Reviewing a minibinder interface on NusB

The binder covers a mostly helical surface of NusB, a transcription antitermination protein from Candidatus Lambdaproteobacteria. Leucine, methionine and tyrosine side chains line this surface, with glutamines and arginines among them. The 73-residue minibinder meets it mainly through its first two helices.

Target sequence: MPQLDRRQARTLAFLCQYQRQRLPGIAPAEEMLMSSTRIKPKNLEFAQNLLATVLSRQEEIDRLIQKHSSNWKQSRLLEPLNALLRVSIAELLAVEEVDDKVVFNEAIEICRAYVGEKSIKLLNGILHAVSQEVRSD

Starting binder sequence: QDPLPQAILDLFARLSSRYSRAKLQGRPSAKRVKRRLQKVQDRMLARGNGEEGGLDEEEVRQIAAELAADDDD

Folding the sequences together gives this model.
Amino acid sequence: MPQLDRRQARTLAFLCQYQRQRLPGIAPAEEMLMSSTRIKPKNLEFAQNLLATVLSRQEEIDRLIQKHSSNWKQSRLLEPLNALLRVSIAELLAVEEVDDKVVFNEAIEICRAYVGEKSIKLLNGILHAVSQEVRSD
Amino acid sequence: QDPLPQAILDLFARLSSRYSRAKLQGRPSAKRVKRRLQKVQDRMLARGNGEEGGLDEEEVRQIAAELAADDDD
């Protein structure tokens, strides 16, 4: 039950992060997304906390993505893949009680639904490597 | 390759940009674009919850056509 509730929150955070990357500055579209009556209050709060973590720790998160992207510059990753990586890594950093395997599986499902099947291998590789660095302590 | 996820996300990005610009510029079209963006956002959030009624290829094409027509005042 709790994992299903958080799937909505992770999807919301991904969509909002993607909007932010496309619409820097004032973004009326973000206000619409965050005011949706389809979103349970608990899931809205969880998504907002993930997004706040992306913002406050953006330099750290982007360094982790770049460090573990192997042969890829982050600027060459698809924009939606970058958005998904940022939100997923924010969860790895800030929500330590969630098993990293749950973070990986949820990110893979969002990737399949919205980014593309061909990005799953790269996403999974980066997330796994980041988790080994930040969760092994 | 499944083109539907890419088409949905592209439509979402186009509507988000069009609505935000139209809203900030005070354009009359902002209201119509808002309704279309609301529909797409609601369906995307429902898809993430595992609910049926997500966007199919015909609906994506129809909304994209309506968005293009909004430029004809």

Every structure and outcome here comes from computer prediction rather than experiment. Each variant is built on and compared with the baseline, the best design up to that point. Mutations are always in the binder, and target residues are identified as such.

The first variant is S20I. In helix 1, Ser20 rests against the target's Pro28 and hydrogen bonds to the backbone of its Ala29. Predicted binding by this variant trails that of the baseline. Isoleucine keeps the proline contact and reaches the target's Met32, but cannot make the side-chain hydrogen bond. That loss, along with the extra bulk, probably outweighs the added nonpolar contact.

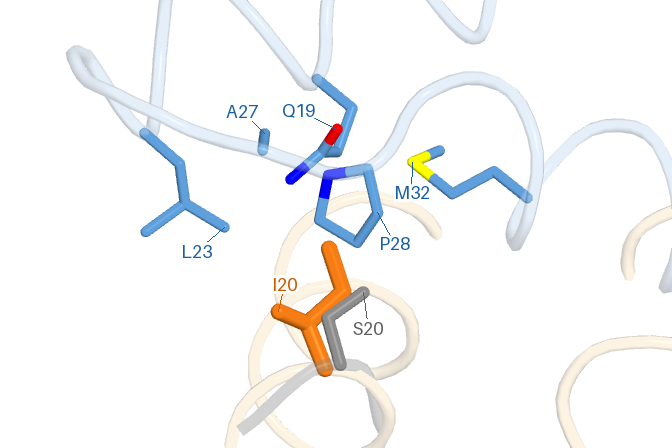
S20I near the target's Pro28 and Met32, with the old binder laid onto the new pose, the old side chain gray, the new one orange and target residues blue. In every panel, a dashed line is a polar contact in that particular model; some don't hold up in repeat predictions, and the text doesn't count them.

The next variant combines L9V, L24I and M44Q. Leu9 lies against the target's Tyr18, Pro80 and Tyr114, Leu24 against its Pro28, and Met44 against its Leu15 and Tyr114. The variant is predicted to be a far worse binder than the baseline. Ile24 keeps its contact, but Val9 no longer reaches the target's Tyr114, and Gln44 gives up the target's Leu15. Thinner hydrophobic cover is a plausible cause, though no single mutation can be blamed.

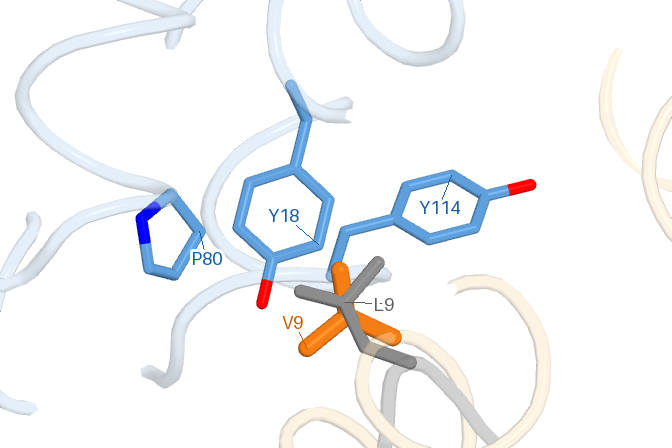
L9V with the target's Tyr18, Pro80 and Tyr114.

Y19Q and Q41F come together. Tyr19 spans the target's Pro28, Ala29 and Met32, while Gln41, in helix 2, touches its Leu33. This variant is predicted to bind much less avidly than the baseline. Phe41 retains the leucine contact, but Gln19 finds no stable partner and the binder shifts. Removing a broad ring from a nonpolar patch could explain this, as could crowding by the new phenylalanine.

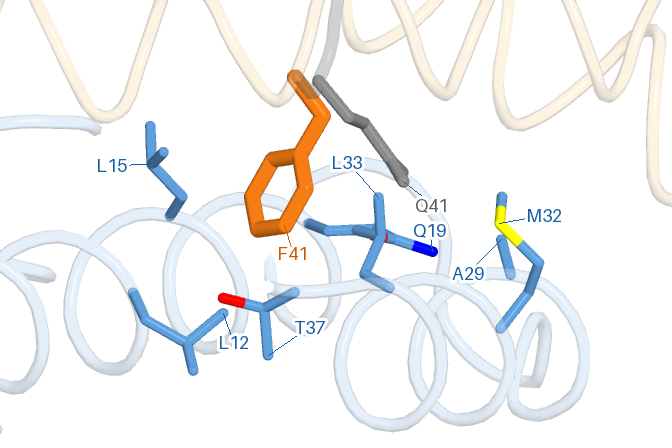
Q41F among the target's Leu12, Leu15, Met32 and Leu33.

Q41L and M44I alter the helix 2 residues that meet the target's Leu33 and its Leu15 and Tyr114, respectively. In this binder, the pair reduces predicted binding. Leu41 turns to the target's Leu12, and Ile44 keeps methionine's partners. Nearby, the binder's Phe12 loses the target's Tyr18 and Gln19, suggesting that the new shapes disturb the seating of helix 1.

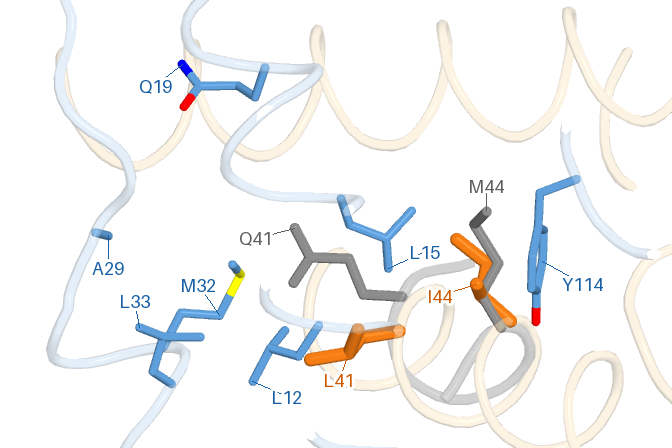
Q41L and M44I near the target's Leu12, Leu15, Leu33 and Tyr114.

S16K and K23R replace a serine that hydrogen bonds to the target's Gln19 and a lysine beside its Pro28. Modelled binding falls below that of the baseline. Lys16 lies against the glutamine without the bond, and Arg23 only grazes the target's Ala29. The binder moves, and its Tyr19 leaves the target's Pro28 and Ala29, perhaps because a long lysine fits poorly here.

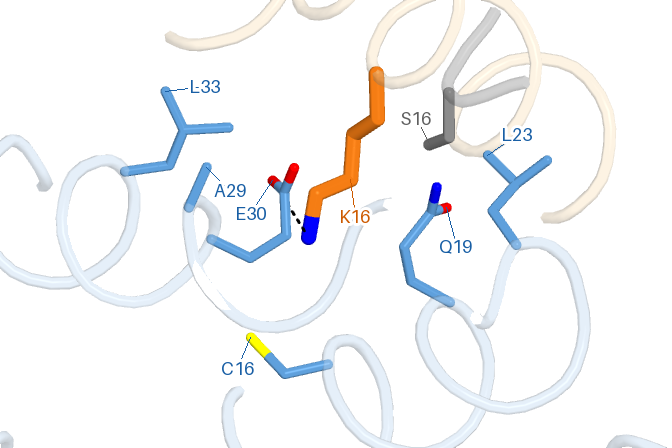
S16K near the target's Gln19, Leu23 and Ala29.

S17G removes a helix 1 side chain that just brushes the target's Leu23. The variant is predicted to be about as good a binder as the baseline and is not adopted. Glycine remains in faint contact with the target's Leu23 and Ile26, so the serine seems to contribute little.

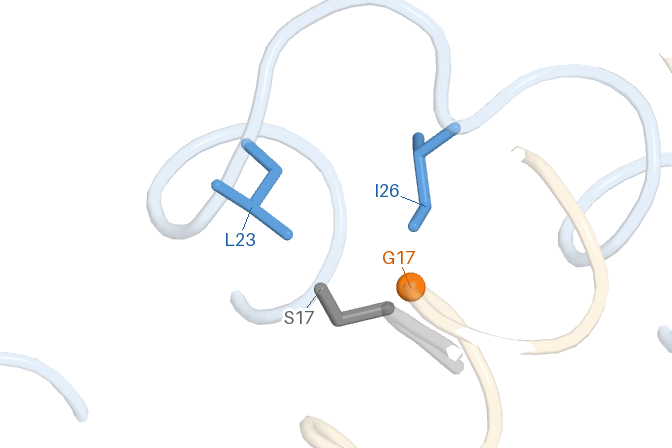
S17G beside the target's Leu23 and Ile26.

S16T is paired with L37Q. Ser16 bonds to the target's Gln19, and Leu37 covers its Ala29 and Met32. This variant is expected to bind far less avidly than the baseline. Both new side chains make only glancing contact, the pose changes, and the binder's Tyr19 again loses the target's Pro28 and Ala29. A polar amide probably suits this patch less than leucine does, although threonine's branching may also interfere.

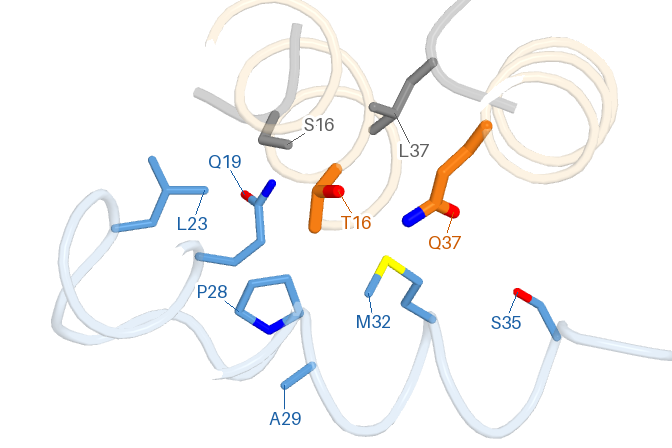
S16T and L37Q near the target's Gln19, Pro28, Ala29 and Met32.

The next variant carries L9F, Q38A and D42Y. Leu9 meets the target's Tyr18, Pro80 and Tyr114, Gln38 its Met32, and Asp42 its Arg38. Together, the mutations leave predicted binding essentially unchanged, and the baseline stays. Phe9 keeps leucine's partners and adds the target's Phe14, while Ala38 and Tyr42 have little or no contact. Position 9 apparently has room for a ring, though gains and losses may cancel.

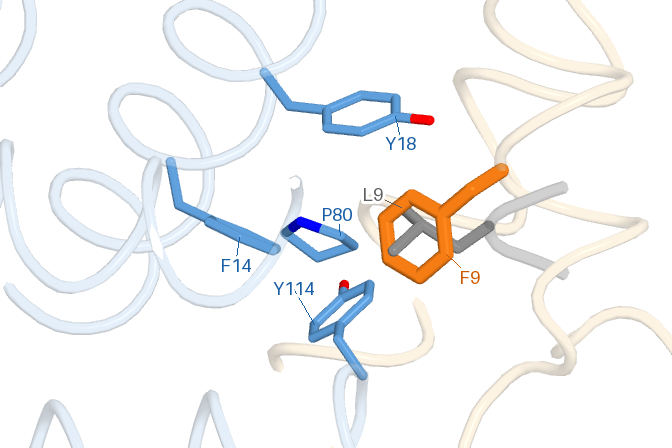
L9F with the target's Phe14, Tyr18, Pro80 and Tyr114.

P5A and G48A each introduce alanine. Pro5, early in helix 1, touches the target's Ala113 and Tyr114, and Gly48, in helix 2, skims its Arg7, Thr11 and Tyr114. Predicted binding surpasses that of the baseline, and both mutations are carried forward. Ala5 keeps the tyrosine contact, Ala48 settles against the target's Thr11, and the binder's Asp10 gains a salt bridge to the target's Arg22. Alanine favors helices and may fill a small gap at position 48, but the two contributions cannot be separated.

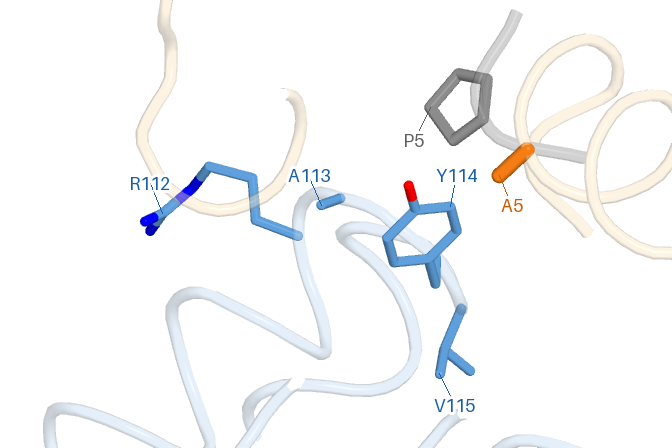
P5A beside the target's Ala113, Tyr114 and Val115.

Q41L now appears alone, replacing the glutamine that touches the target's Leu33. The variant is predicted to be a better binder than the baseline and takes its place. Leu41 keeps that contact, and the binder's Phe12 now reaches the same leucine. A nonpolar side chain probably completes a hydrophobic cluster here. This casts suspicion on M44I in the earlier pairing, although the background has also changed.

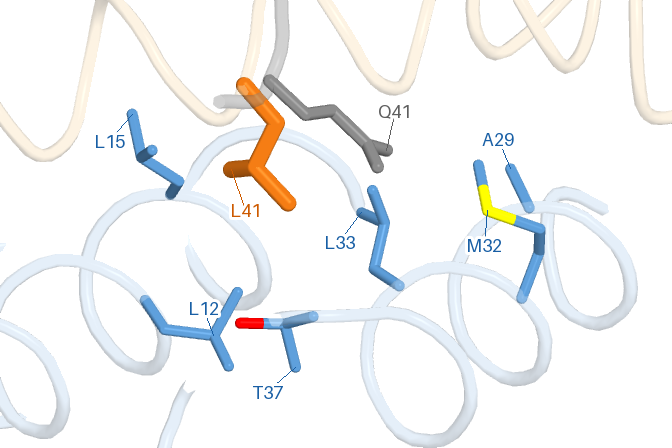
Q41L among the target's Leu12, Leu15, Met32 and Leu33.

Q1I, S20V and Q38G follow. Gln1 lightly touches the target's Leu78 and Val115, and Gln38 its Met32 and Ser36, while Ser20 bonds to the backbone of its Ala29. This variant is predicted to bind less avidly than the baseline. Ile1 remains peripheral, and Gly38 makes a backbone hydrogen bond with the target's Ser35. Val20 meets the target's Ile26 but, like isoleucine, forfeits serine's bond. That is a plausible cost, as is placing glycine within a helix.

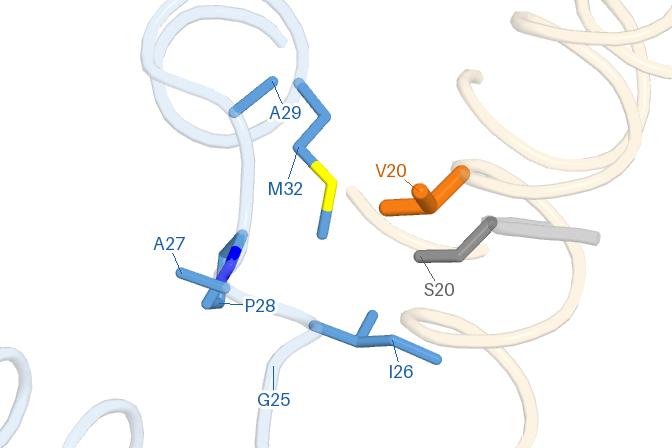
S20V near the target's Ile26, Pro28 and Ala29.

A46N changes a helix 2 residue with no consistent target contact. In this binder, it does not appreciably alter predicted binding and is not kept. Asn46 hydrogen bonds to the target's Gln8, but a bond at the rim may simply replace one with water.

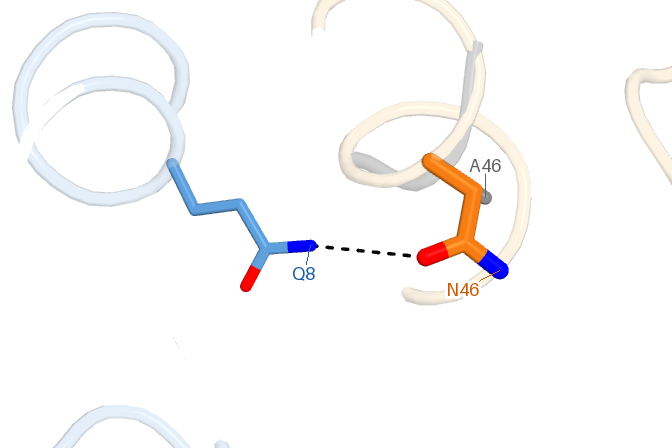
A46N beside the target's Gln8.

A5V, D42H and A48L are tested together. Ala5 touches the target's Tyr114, Asp42 now forms a salt bridge with its Arg38, and Ala48 rests on its Thr11. Computed binding trails that of the baseline. Val5 adds the target's Ala113, His42 trades the salt bridge for a bond to the target's Ser36 backbone, and Leu48 spreads across the target's Arg7, Thr11, Ile110, Ala113 and Tyr114. Despite the wider contact, the larger side chains may keep the helices from seating closely.

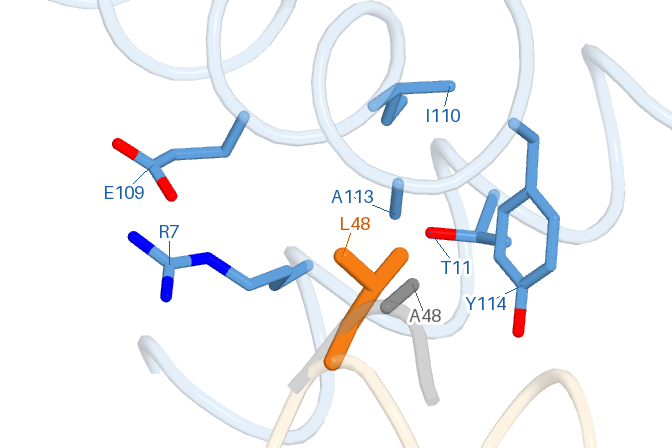
A48L among the target's Arg7, Thr11, Ile110, Ala113 and Tyr114.

D10N and D42E alter aspartates that form salt bridges with the target's Arg22 and Arg38, respectively. The variant is predicted to be as good a binder as the baseline, which remains in place. Asn10 still hydrogen bonds to its arginine, while Glu42 makes only light contact. Neither salt bridge appears essential, perhaps because both are exposed to water.

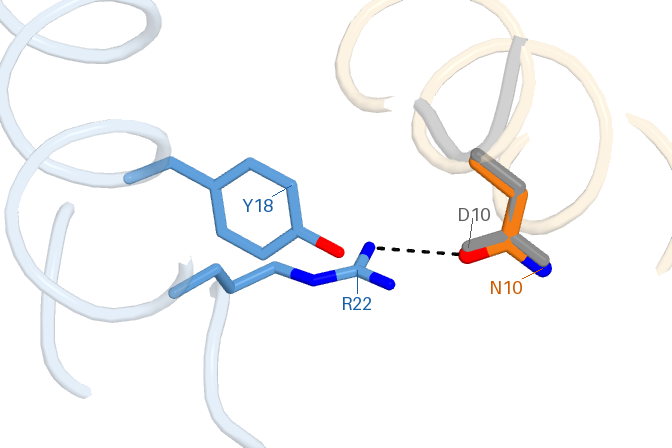
D10N near the target's Tyr18 and Arg22.

V60A shortens a helix 3 residue that has no stable contact with the target. The variant is expected to bind less avidly than the baseline. Alanine makes no steady contact either, so the interface offers no explanation. Valine may help support the binder's own fold.

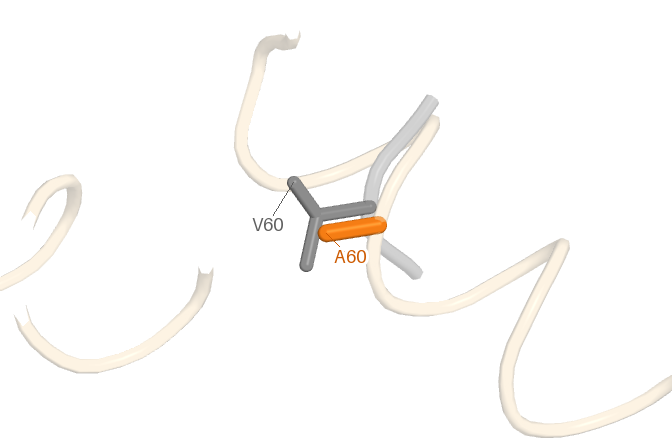
V60A, with no target residue close enough to be drawn.

F12K, S17T and L45H come next. Phe12 lies against the target's Leu15, Gln19 and Leu33, Ser17 against its Leu23, and Leu45 against its Gln8, Thr11, Leu12 and Ile39. The combination sharply reduces predicted binding. Lys12 bonds to the target's Gln19 and Glu31 but abandons both leucines, Thr17 loosens its contact, and His45 loses the target's Ile39. New polar bonds probably cannot repay the lost hydrophobic packing, though the mutations are not tested separately.

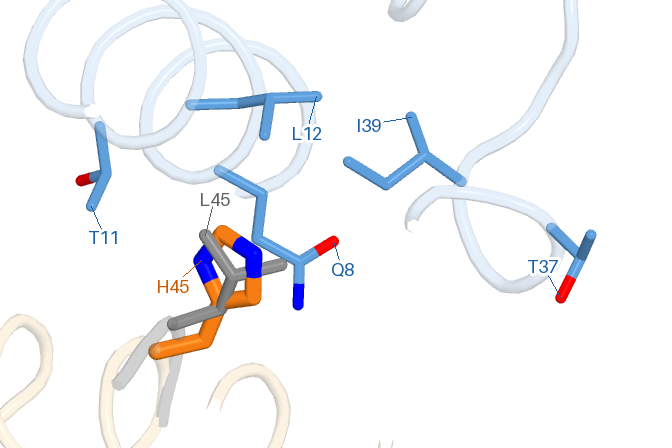
L45H near the target's Gln8, Thr11, Leu12 and Ile39.

L41M and L45F replace the leucines facing the target's Leu33 and its patch around Leu12 and Ile39. Modelled binding resembles that of the baseline, and neither mutation is retained. Both new side chains keep their predecessors' partners, suggesting that these sites accept some variation in nonpolar shape.

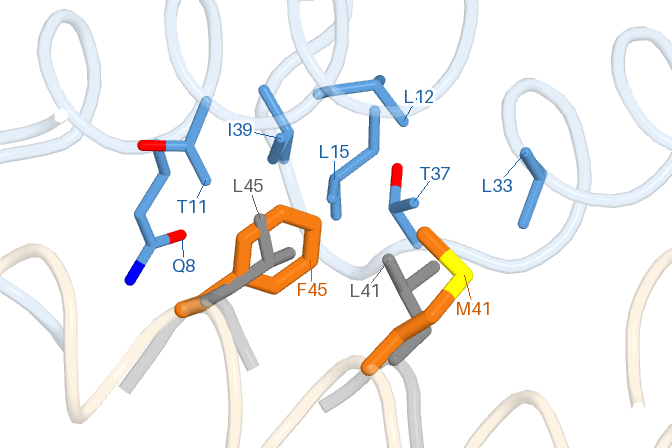
L41M and L45F near the target's Thr11, Leu12, Leu33 and Ile39.

Another variant combines A13I, S16N and D42Q. Ala13 only skims the target's Gln19, Arg22 and Leu23, Ser16 hydrogen bonds to its Gln19, and Asp42 pairs with its Arg38. The variant is predicted to be a better binder than the baseline, and all three mutations are carried forward. Ile13 fits against the target's Tyr18, Gln19, Arg22 and Leu23, Asn16 nestles between its Gln19 and Ala29, and Gln42 bonds to its Ser36 backbone. Filling the space around position 13 is an appealing explanation, but the credit belongs to the set.

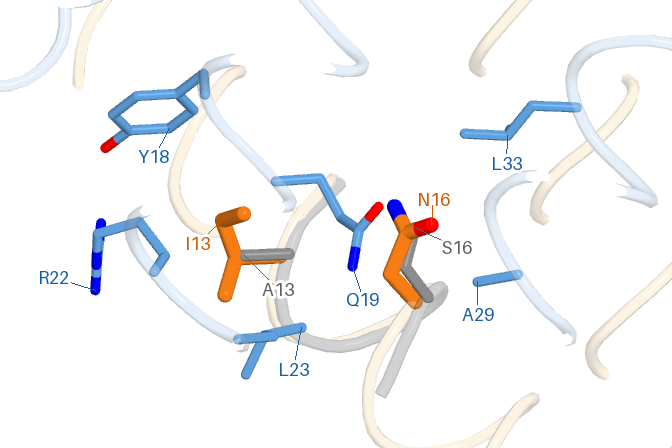
A13I and S16N near the target's Tyr18, Gln19, Arg22, Leu23 and Ala29.

A5F, Q38E and A46E change an alanine against the target's Tyr114, a glutamine that touches its Met32 and bonds to its Ser36, and an alanine just within reach of its Gln8. This variant is predicted to bind less avidly than the baseline. Phe5 extends along the target from Ala113 to Gly116, but the binder's Asp2 loses a backbone hydrogen bond to the target's Val115. Glu38 keeps the serine and loses the methionine, while Glu46 stays marginal. The ring may displace the binder's N-terminus, though the added charges could also matter.

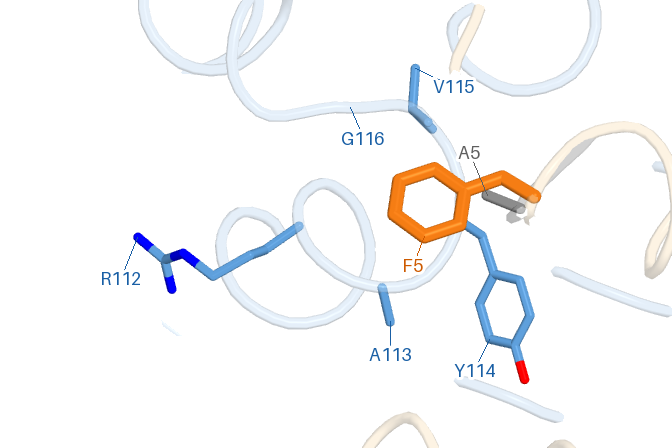
A5F beside the target's Ala113, Tyr114, Val115 and Gly116.

The best design overall carries P5A, A13I, S16N, Q41L, D42Q and G48A. It is predicted to bind far better than the starting design, and its interface is modelled with confidence.

Final binder sequence: QDPLAQAILDLFIRLNSRYSRAKLQGRPSAKRVKRRLQKVLQRMLARANGEEGGLDEEEVRQIAAELAADDDD

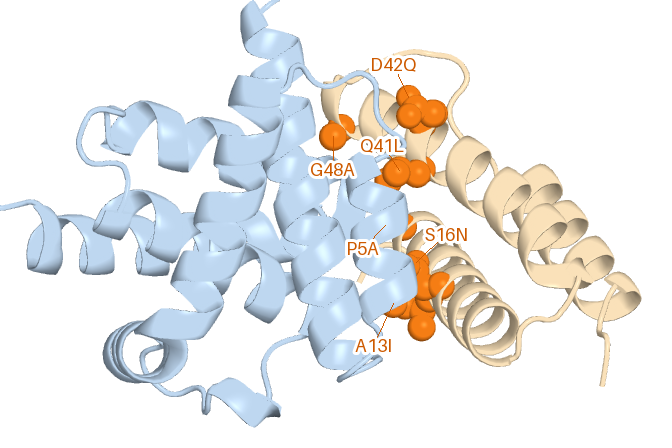
The final complex, with the target pale blue, the binder pale orange and side chains that differ from the start shown as orange spheres.

The predictions favor continuous hydrophobic cover of this surface. On helix 1, that means leucine or possibly phenylalanine at position 9 against the target's Tyr18, Pro80 and Tyr114, Phe12 against its Leu15 and Leu33, and Tyr19 over its Pro28, Ala29 and Met32. On helix 2, they favor Leu37 and Met44, with sizeable nonpolar side chains at positions 41 and 45 facing the target's Leu33 and Leu12. Ile13, Asn16 and Gln42 are favored as a group. Position 20 does best as serine, bonded to the target's Ala29 backbone, and positions 5 and 48 as alanine. Many of these preferences rest on combined mutations and remain tentative.

The predictions disfavor polar replacements in the hydrophobic center, branched nonpolar side chains at position 20, extra bulk at positions 5 and 48, and shortening the binder's Val60. Salt bridges and added hydrogen bonds at the rim appear to offer little, and a side chain that touches more of NusB does not necessarily improve predicted binding.